Scientist: The target is a 4'-phosphopantetheinyl transferase superfamily protein from Mesorhizobium.

Target sequence: MPARDIEVSQSHSHDWSAVAVSAVGLIGIDIERWHPLANYRQLARHIMTDREVRMFEDIPRELSARKFLELWTRKEAVLKCVGHGLQQDPLTLHTGWDEQAVQFGGLHYYLHALPIRGELIGHVASHHPRKIIMRTLPSQFDVQLGQPDTT

Starting minibinder: NPDDIVVFEMPAELTAKPEAAFALLLEYLLREARAGSGDPDRKPAVVSSLDPSPDGKSAHVRIDAEAL

Co-folded model of the target and the binder:
């Protein structure tokens, strides 16, 4: 295959970064490091639809930080997948926590939860259902494999 | 599988600029493809263009290569 086009999307939180790679269409990724935060319920009113707020209020307080970040990463992934350079208000997008497919701007988006690694929470959005393959890259200096004598 | 989405996690200091993070990722992917071929003399694929989004968090990348 002489030439190939790929799409990449990046997100980072604290000391980690994630890059999603697709050879077949646009994608969006968002990750967040889970941590306790006292004001998640106040923040919810800025990003959640009325229906999502009602569902969130029923969640036990000890789970609220995790459930907030699950929803946030779902919305951010979809908004990044739009890919038009113009960010939309998350209040205009309903994702919920359980739907694999959502609609926004007349298009369908599919959400894929990333496997939890330690305290990371994340999602990838795409226009079609896709399988997610997770990889961890070593530090930059580990990629010089097989060349011990060049320096 | 070319239809799969591959997600790479890496230390954040490696991604200070989107171009650097994407270049490192692409070098890793090309190395994996070369190892699978078993041909050490095969010419490596190269990135011929990188077109980042306005916020720099996404990009369209063109690769001149036999495989990725």
């Amino acid at each position: 295959m002489p030439a190939r086009d790929i799409e990449v999307s990046q997100s980072h939180s604290h000391d980690w970064s994630a890059v999603a790679v697709s050879a077949v269409g646009l994608i969006g990724i968002d990750i967040e490091r889970w941590h306790p935060l006292a004001n998640y319920r106040q923040l919810a009113r800025h990003i959640m639809t009325d229906r999502e707020v009602r569902m969130f209020e029923d969640i036990p307080r000890e789970l609220s930080a995790r459930k907030f970040l699950e929803l946030w990463t779902r919305k951010e992934a979809v908004l990044k997948c739009v890919g038009h350079g113009l960010q939309q208000d998350p209040l205009t997008l309903h994702t919920g926590w359980d739907e694999q497919a959502v609609q926004f701007g007349g298009l369908h988006y599919y959400l894929h939860a990333l496997p939890i690694r330690g305290e990371l929470i994340g999602h990838v959005a795409s226009h079609h259902p896709r399988k997610i393959i997770m990889r961890t890259l070593p530090s930059q200096f580990d990629v010089q494999l097989g060349q011990p004598d060049t320096t | 599988n070319p239809d799969d989405i591959v997600v790479f996690e890496m230390p954040a200091e490696l991604t200070a600029k989107p171009e650097a993070a994407f270049a490192l990722l692409l070098e890793y992917l090309l190395r994996e493809a070369r190892a699978g071929s078993g041909d050490p003399d095969r010419k490596p694929a190269v990135v011929s263009s990188l077109d980042p989004s306005p916020d720099g968090k996404s990009a369209h990348v063109r690769i001149d290569a036999e495989a990725l």

Colleague: All structures here are models, so every effect on binding is a prediction, not a measurement.

Scientist: What do Asp3→Asn and Leu24→Met do in the binder? Asp3 makes a backbone hydrogen bond to target Arg130, and helix residue Leu24 grazes target Val143.

Colleague: Predicted binding is essentially unchanged, so the parent stays. Met24 reaches target Phe141 and Leu145, but Asn3 loses the hydrogen bond, and binder Glu9 loses its salt bridge to target Arg117. Gains and losses may cancel.

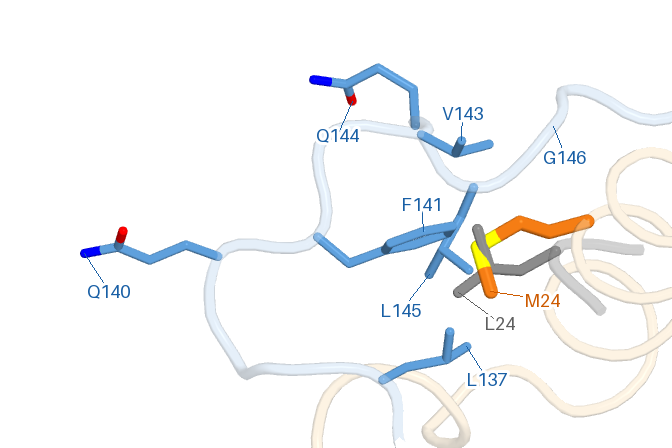
Leu24→Met near target Phe141 and Leu145, with the old side chain gray, the new one orange and target residues blue. Here and below, any dashes link polar atoms that lie close in one sampled model; a bond that most other predictions lack is treated as absent in the text.

Scientist: What about Val7→Thr with Phe22→Leu? Val7, in the binder's first strand, contacts target Ala20, Ile29, Leu114 and Met134. Phe22, in the helix, rests on target Val8, Gln10 and Val19.

Colleague: Predicted binding is reduced, and no reliable complex emerges. Threonine brings a hydroxyl into a hydrophobic patch, while leucine covers less surface than phenylalanine. Either could be responsible.

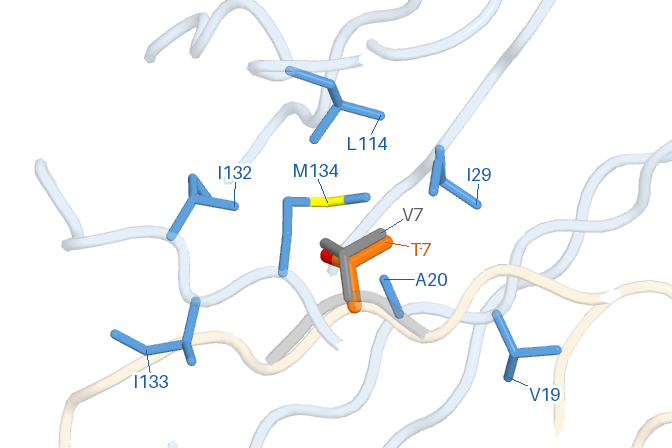
Val7→Thr among target Ala20, Ile29, Leu114 and Met134.

Scientist: Suppose Val7→Thr comes with Leu68→Gln, at the binder's tip, which only brushes target Arg4.

Colleague: The calculation disfavors this mutant, again without a dependable placement. The shared Thr7 is the likelier cause, since burying a hydroxyl is costly, though it never appears alone.

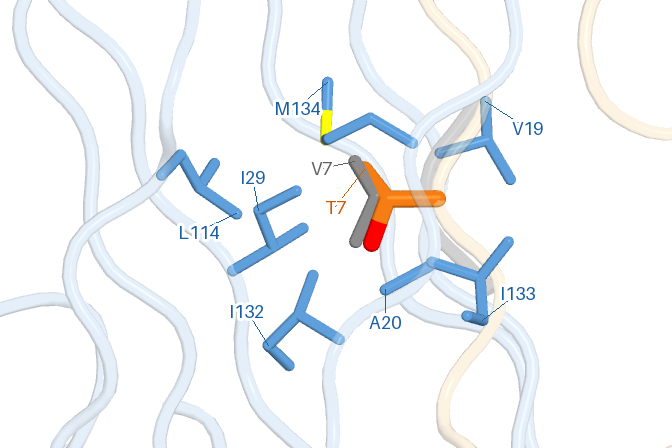
Val7→Thr beside target Ala20, Ile29 and Met134.

Scientist: And Ile63→Met with Leu68→Gly? Ile63, in the binder's third strand, pairs its backbone with target Arg4 and touches target Ile6.

Colleague: Predicted binding stays about level, and the parent is retained. Met63 keeps both interactions, while Gly68 makes no lasting contact. Leu68 seems dispensable.

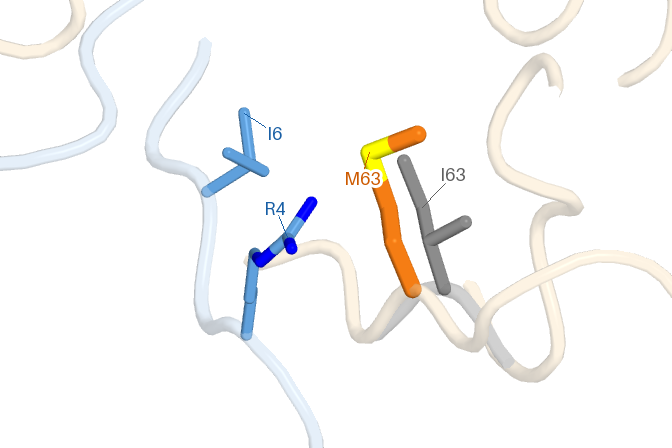
Ile63→Met beside target Arg4 and Ile6.

Scientist: How about Met10→Glu with Glu66→Tyr? Met10, in the first strand, pairs with target Ser17 and nestles against target Val19 and Leu137. Glu66, in a loop, has no steady contact.

Colleague: The pair is predicted to destabilize the complex, leaving its geometry uncertain. A charge probably suits those hydrophobic neighbors poorly.

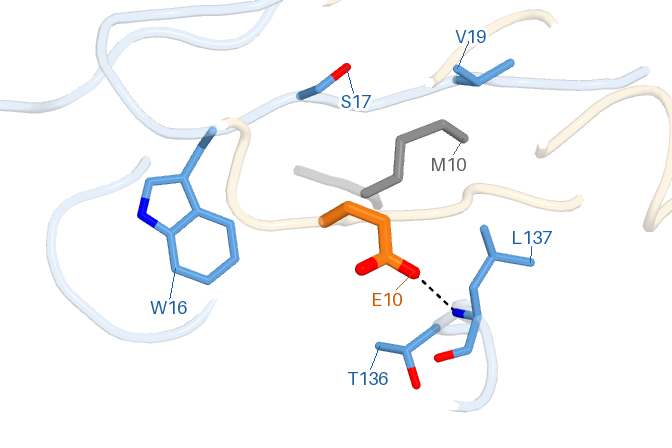
Met10→Glu near target Ser17, Val19 and Leu137.

Scientist: Then take uncharged Met10→Gln, with Asp4→Glu. Binder Asp4 lies in a loop against target Lys131 and Ile133.

Colleague: Predicted binding is reduced, with no trustworthy arrangement. Glutamine's polar amide may be a poor stand-in for methionine, although Glu4 could contribute.

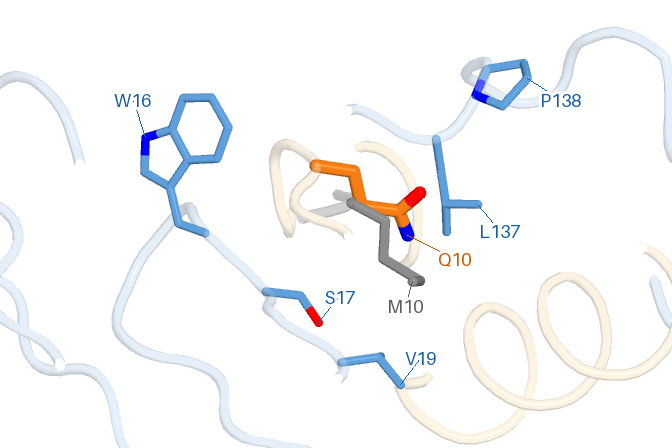
Met10→Gln near target Ser17, Val19 and Leu137.

Scientist: What happens with Asp4→Ser and Asp64→Arg? Binder Asp64, in the third strand, just skims target Ala3.

Colleague: Predicted binding is improved, and this mutant becomes the parent. The binder shifts. Ser4 makes a backbone hydrogen bond to target Arg130 and still touches Ile133, while Arg64 forms a salt bridge with target Asp5. Reversing the charge near that acidic residue plausibly helps, but the substitutions share the credit.

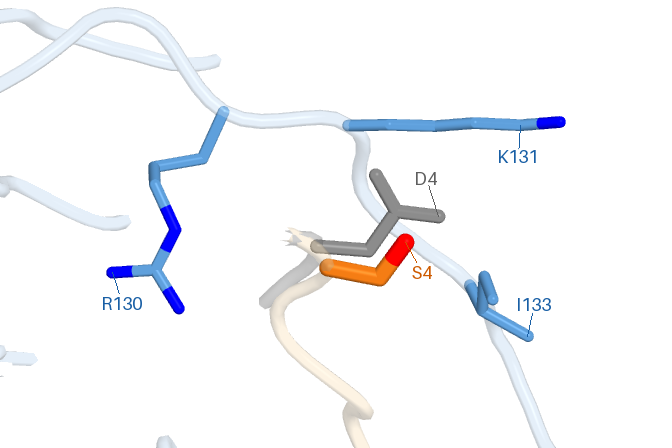
Asp4→Ser beside target Arg130, Lys131 and Ile133.

Scientist: Now consider Glu9→Leu and His60→Arg. Glu9, in the first strand, touches target Trp16 and forms a salt bridge with Arg117. His60, in the third, hydrogen-bonds to target Glu7.

Colleague: This mutant is disfavored by the calculation. Leu9 adds target Leu120 but gives up its salt bridge. Arg60 forms one with target Glu7, yet binder Arg62 loses its own to that residue, so the arginines may compete.

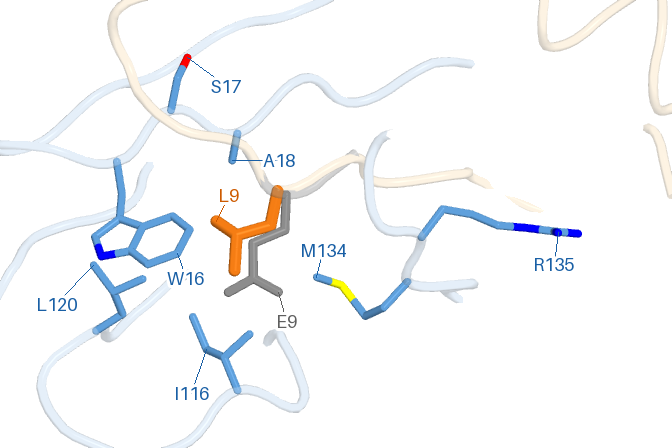
Glu9→Leu near target Trp16, Leu120 and Arg135.

Scientist: What of Leu24→Ala with Glu66→Arg? In this parent, Leu24 grazes target Phe141 and Val143, and Glu66 grazes target Ala3.

Colleague: They are predicted to stabilize the complex, and both carry forward. Ala24 only brushes target Leu137, and Arg66 holds no steady contact, so direct contacts explain little. The binder does resettle, bringing its Val7 against target Ile29 and its Met10 against target Val19, while other contacts lapse.

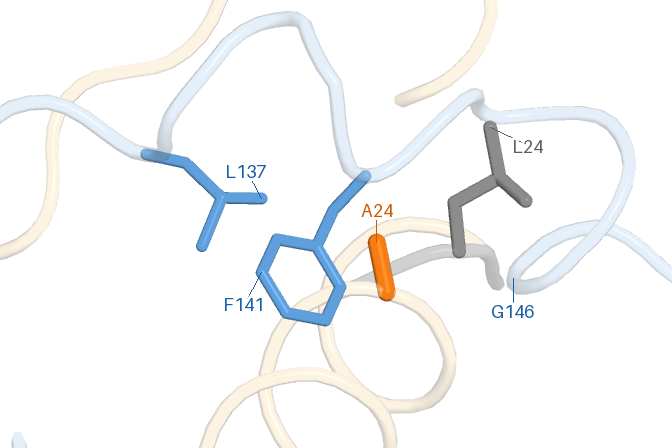
Leu24→Ala near target Leu137 and Phe141.

Scientist: How does Pro2→Arg fare with His60→Arg? Binder Pro2 skims target Ala23, Val24 and Arg130. His60 now hydrogen-bonds to both target Asp5 and Glu7.

Colleague: Predicted binding is sharply reduced. Arg2 hardly engages, and Arg60 replaces those hydrogen bonds with a salt bridge to target Glu7. Histidine may fit this acidic pair better, though losing proline could also matter.

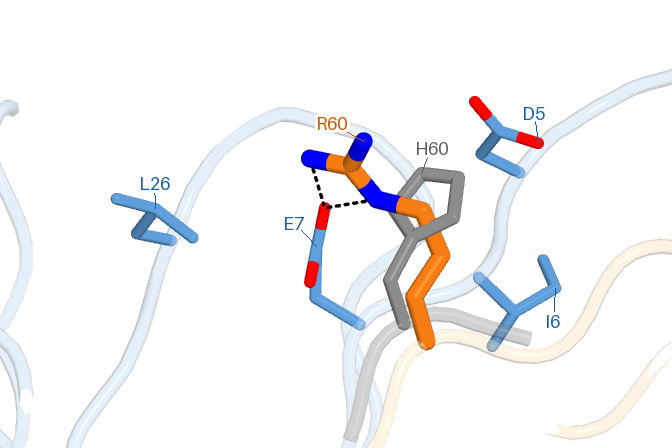
His60→Arg beside target Asp5 and Glu7.

Scientist: And His60→Arg with Ala16→Met? Binder Ala16, in a loop, makes backbone hydrogen bonds to target Gln10 and His12 and sits against the latter.

Colleague: The calculation strongly disfavors it. Met16 loses those contacts, perhaps because it is too bulky. Arg60 again bridges to target Glu7, so charge pairing there seems insufficient.

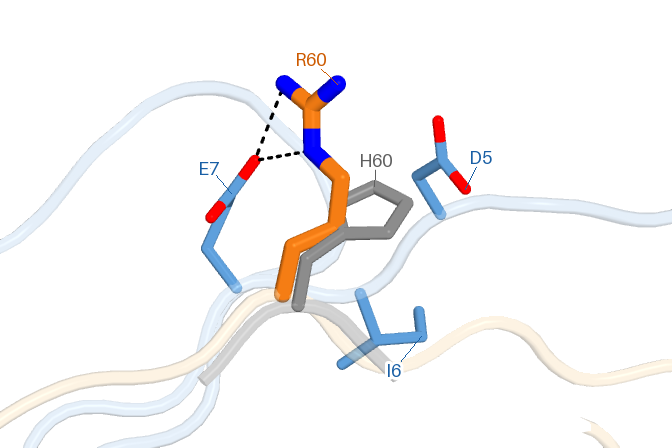
His60→Arg near target Asp5, Ile6 and Glu7.

Scientist: What about Glu9→Leu with Arg34→Val? Glu9 now lies against target Trp16 and Met134, pairing its backbone with Arg135 and Leu137. Helix residue Arg34 has no lasting target contact.

Colleague: Predicted binding is greatly reduced. Leu9 keeps the pairing but trades target Met134 for Leu120. The binder shifts, and its Ala16 loses its hydrogen bonds. This parent has no Glu9 salt bridge to lose, so altered seating may be the cause, from either substitution.

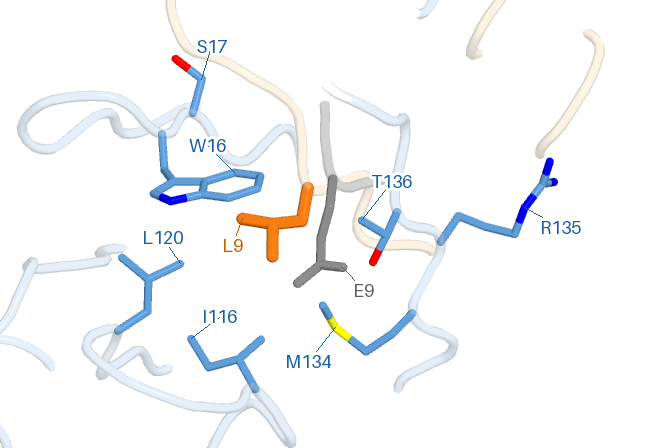
Glu9→Leu near target Trp16, Leu120 and Met134.

Scientist: Suppose it is Glu9→Ile, with Tyr28→Leu. Tyr28, in the binder's helix, leans on target Leu137 and Pro138.

Colleague: That is predicted to destabilize the complex considerably. Ile9 adds target Ala18 but loses backbone pairing with Leu137, and Leu28 contacts target Phe141 instead. Binder Ala16 again loses its hydrogen bonds. Extra hydrophobicity at position 9 apparently cannot offset such losses.

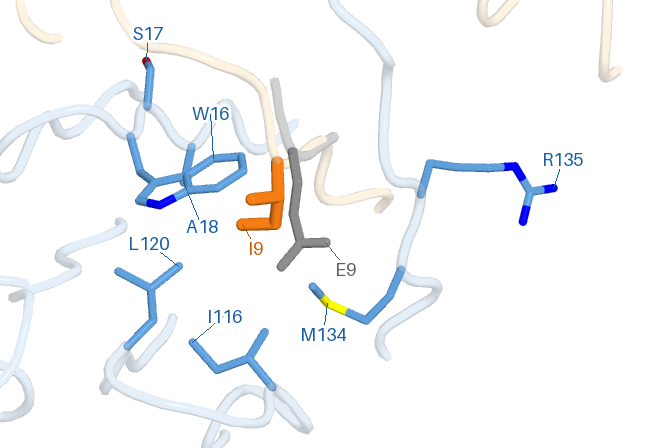
Glu9→Ile near target Trp16, Ala18 and Met134.

Scientist: How about Met10→Leu with Ile63→Trp? Met10 still contacts target Ser17, Val19 and Leu137, and Ile63 pairs with target Arg4.

Colleague: Predicted binding is much reduced, with no credible docking. Leucine is nonpolar, so position 10 may need methionine's flexible, unbranched shape too. Alternatively, tryptophan may crowd the third strand.

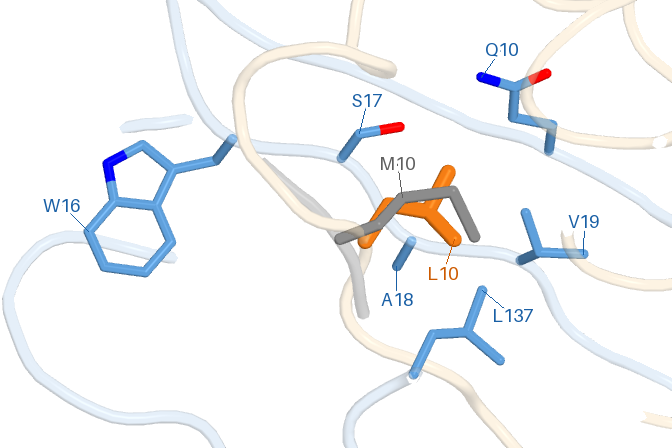
Met10→Leu near target Ser17, Val19 and Leu137.

Scientist: And Pro18→Tyr with Ala24→Arg, both in the binder's helix? Pro18 rests on target Gln10, and Ala24 brushes target Leu137.

Colleague: The pair is heavily disfavored by the calculation, and the placement is uncertain. Both add bulk, which might keep the helix from seating.

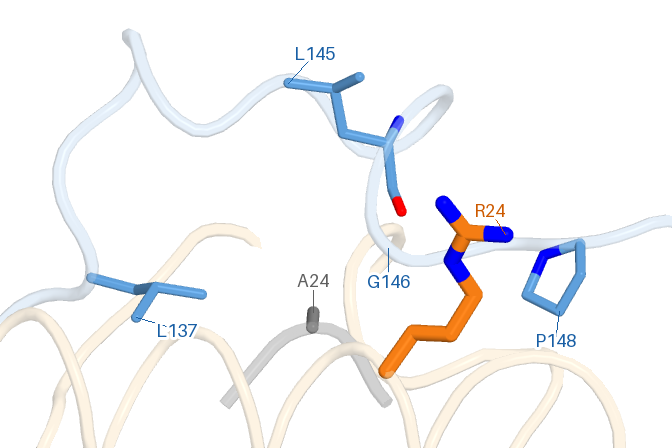
Ala24→Arg laid onto the parent's pose, near target Leu137, Leu145 and Pro148.

Scientist: What do Val6→Thr and Ala59→Leu do? Binder Val6 pairs with target Val21 and touches Arg135. Binder Ala59 pairs with target Val8.

Colleague: Predicted binding is markedly reduced, and no convincing complex appears. Added polarity in the first strand or bulk in the third could disturb the pairing.

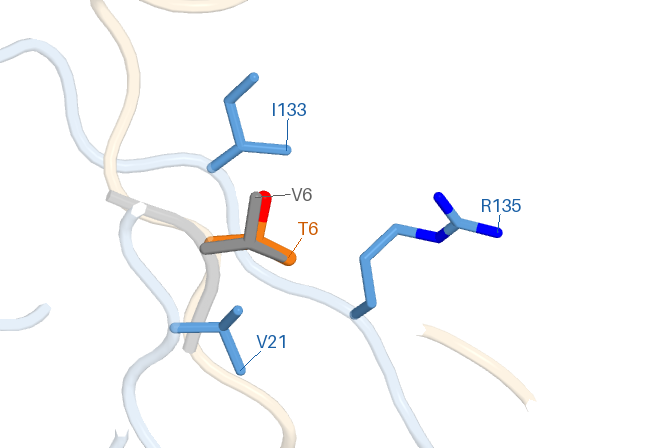
Val6→Thr near target Val21, Ile133 and Arg135.

Scientist: Which design comes out best overall?

Colleague: The one carrying Asp4→Ser, Leu24→Ala, Asp64→Arg and Glu66→Arg. Its predicted binding is greatly improved over the start, with a confidently modeled interface. Here Arg64 touches target Ala3, without the earlier salt bridge.

Its sequence: NPDSIVVFEMPAELTAKPEAAFAALLEYLLREARAGSGDPDRKPAVVSSLDPSPDGKSAHVRIRARAL

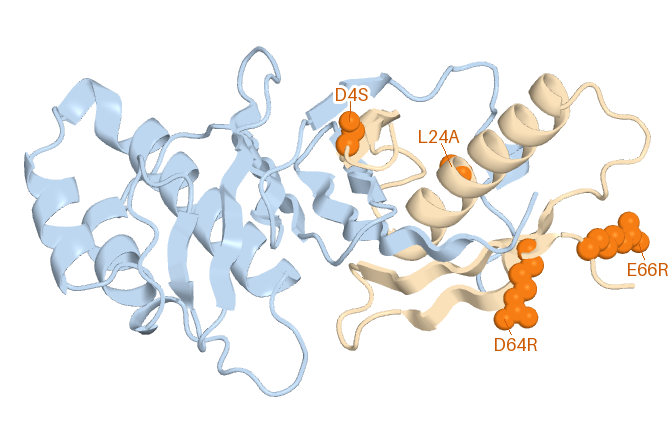
The final complex, with the target pale blue, the binder pale orange and side chains that differ from the start as orange spheres.

Scientist: So what does this target want?

Colleague: The predictions favor extensive backbone pairing. Binder residues 5 to 10 run between target segments 17 to 21 and 131 to 137, while binder residues 57 to 63 follow target residues 4 to 10. The best model uses hydrophobic side chains at binder Ile5, Val6, Val7, Phe8 and Met10, with aromatic Phe22 over target Val8 and Val19, and Tyr28 against target Leu137.

On the binder, the calculations also favor keeping Glu9, His60 opposite target Asp5 and Glu7, and compact residues at 16, 18, 24 and 59. Ser4 and the arginines at 64 and 66 belong to the favored pairs. Disfavored mutants carry polar residues at 6, 7 or 10, leucine at 10, aliphatic residues at 9, arginine at 60, tryptophan at 63 or bulk at those compact sites. Because every substitution comes paired with another, each single-position preference remains an inference.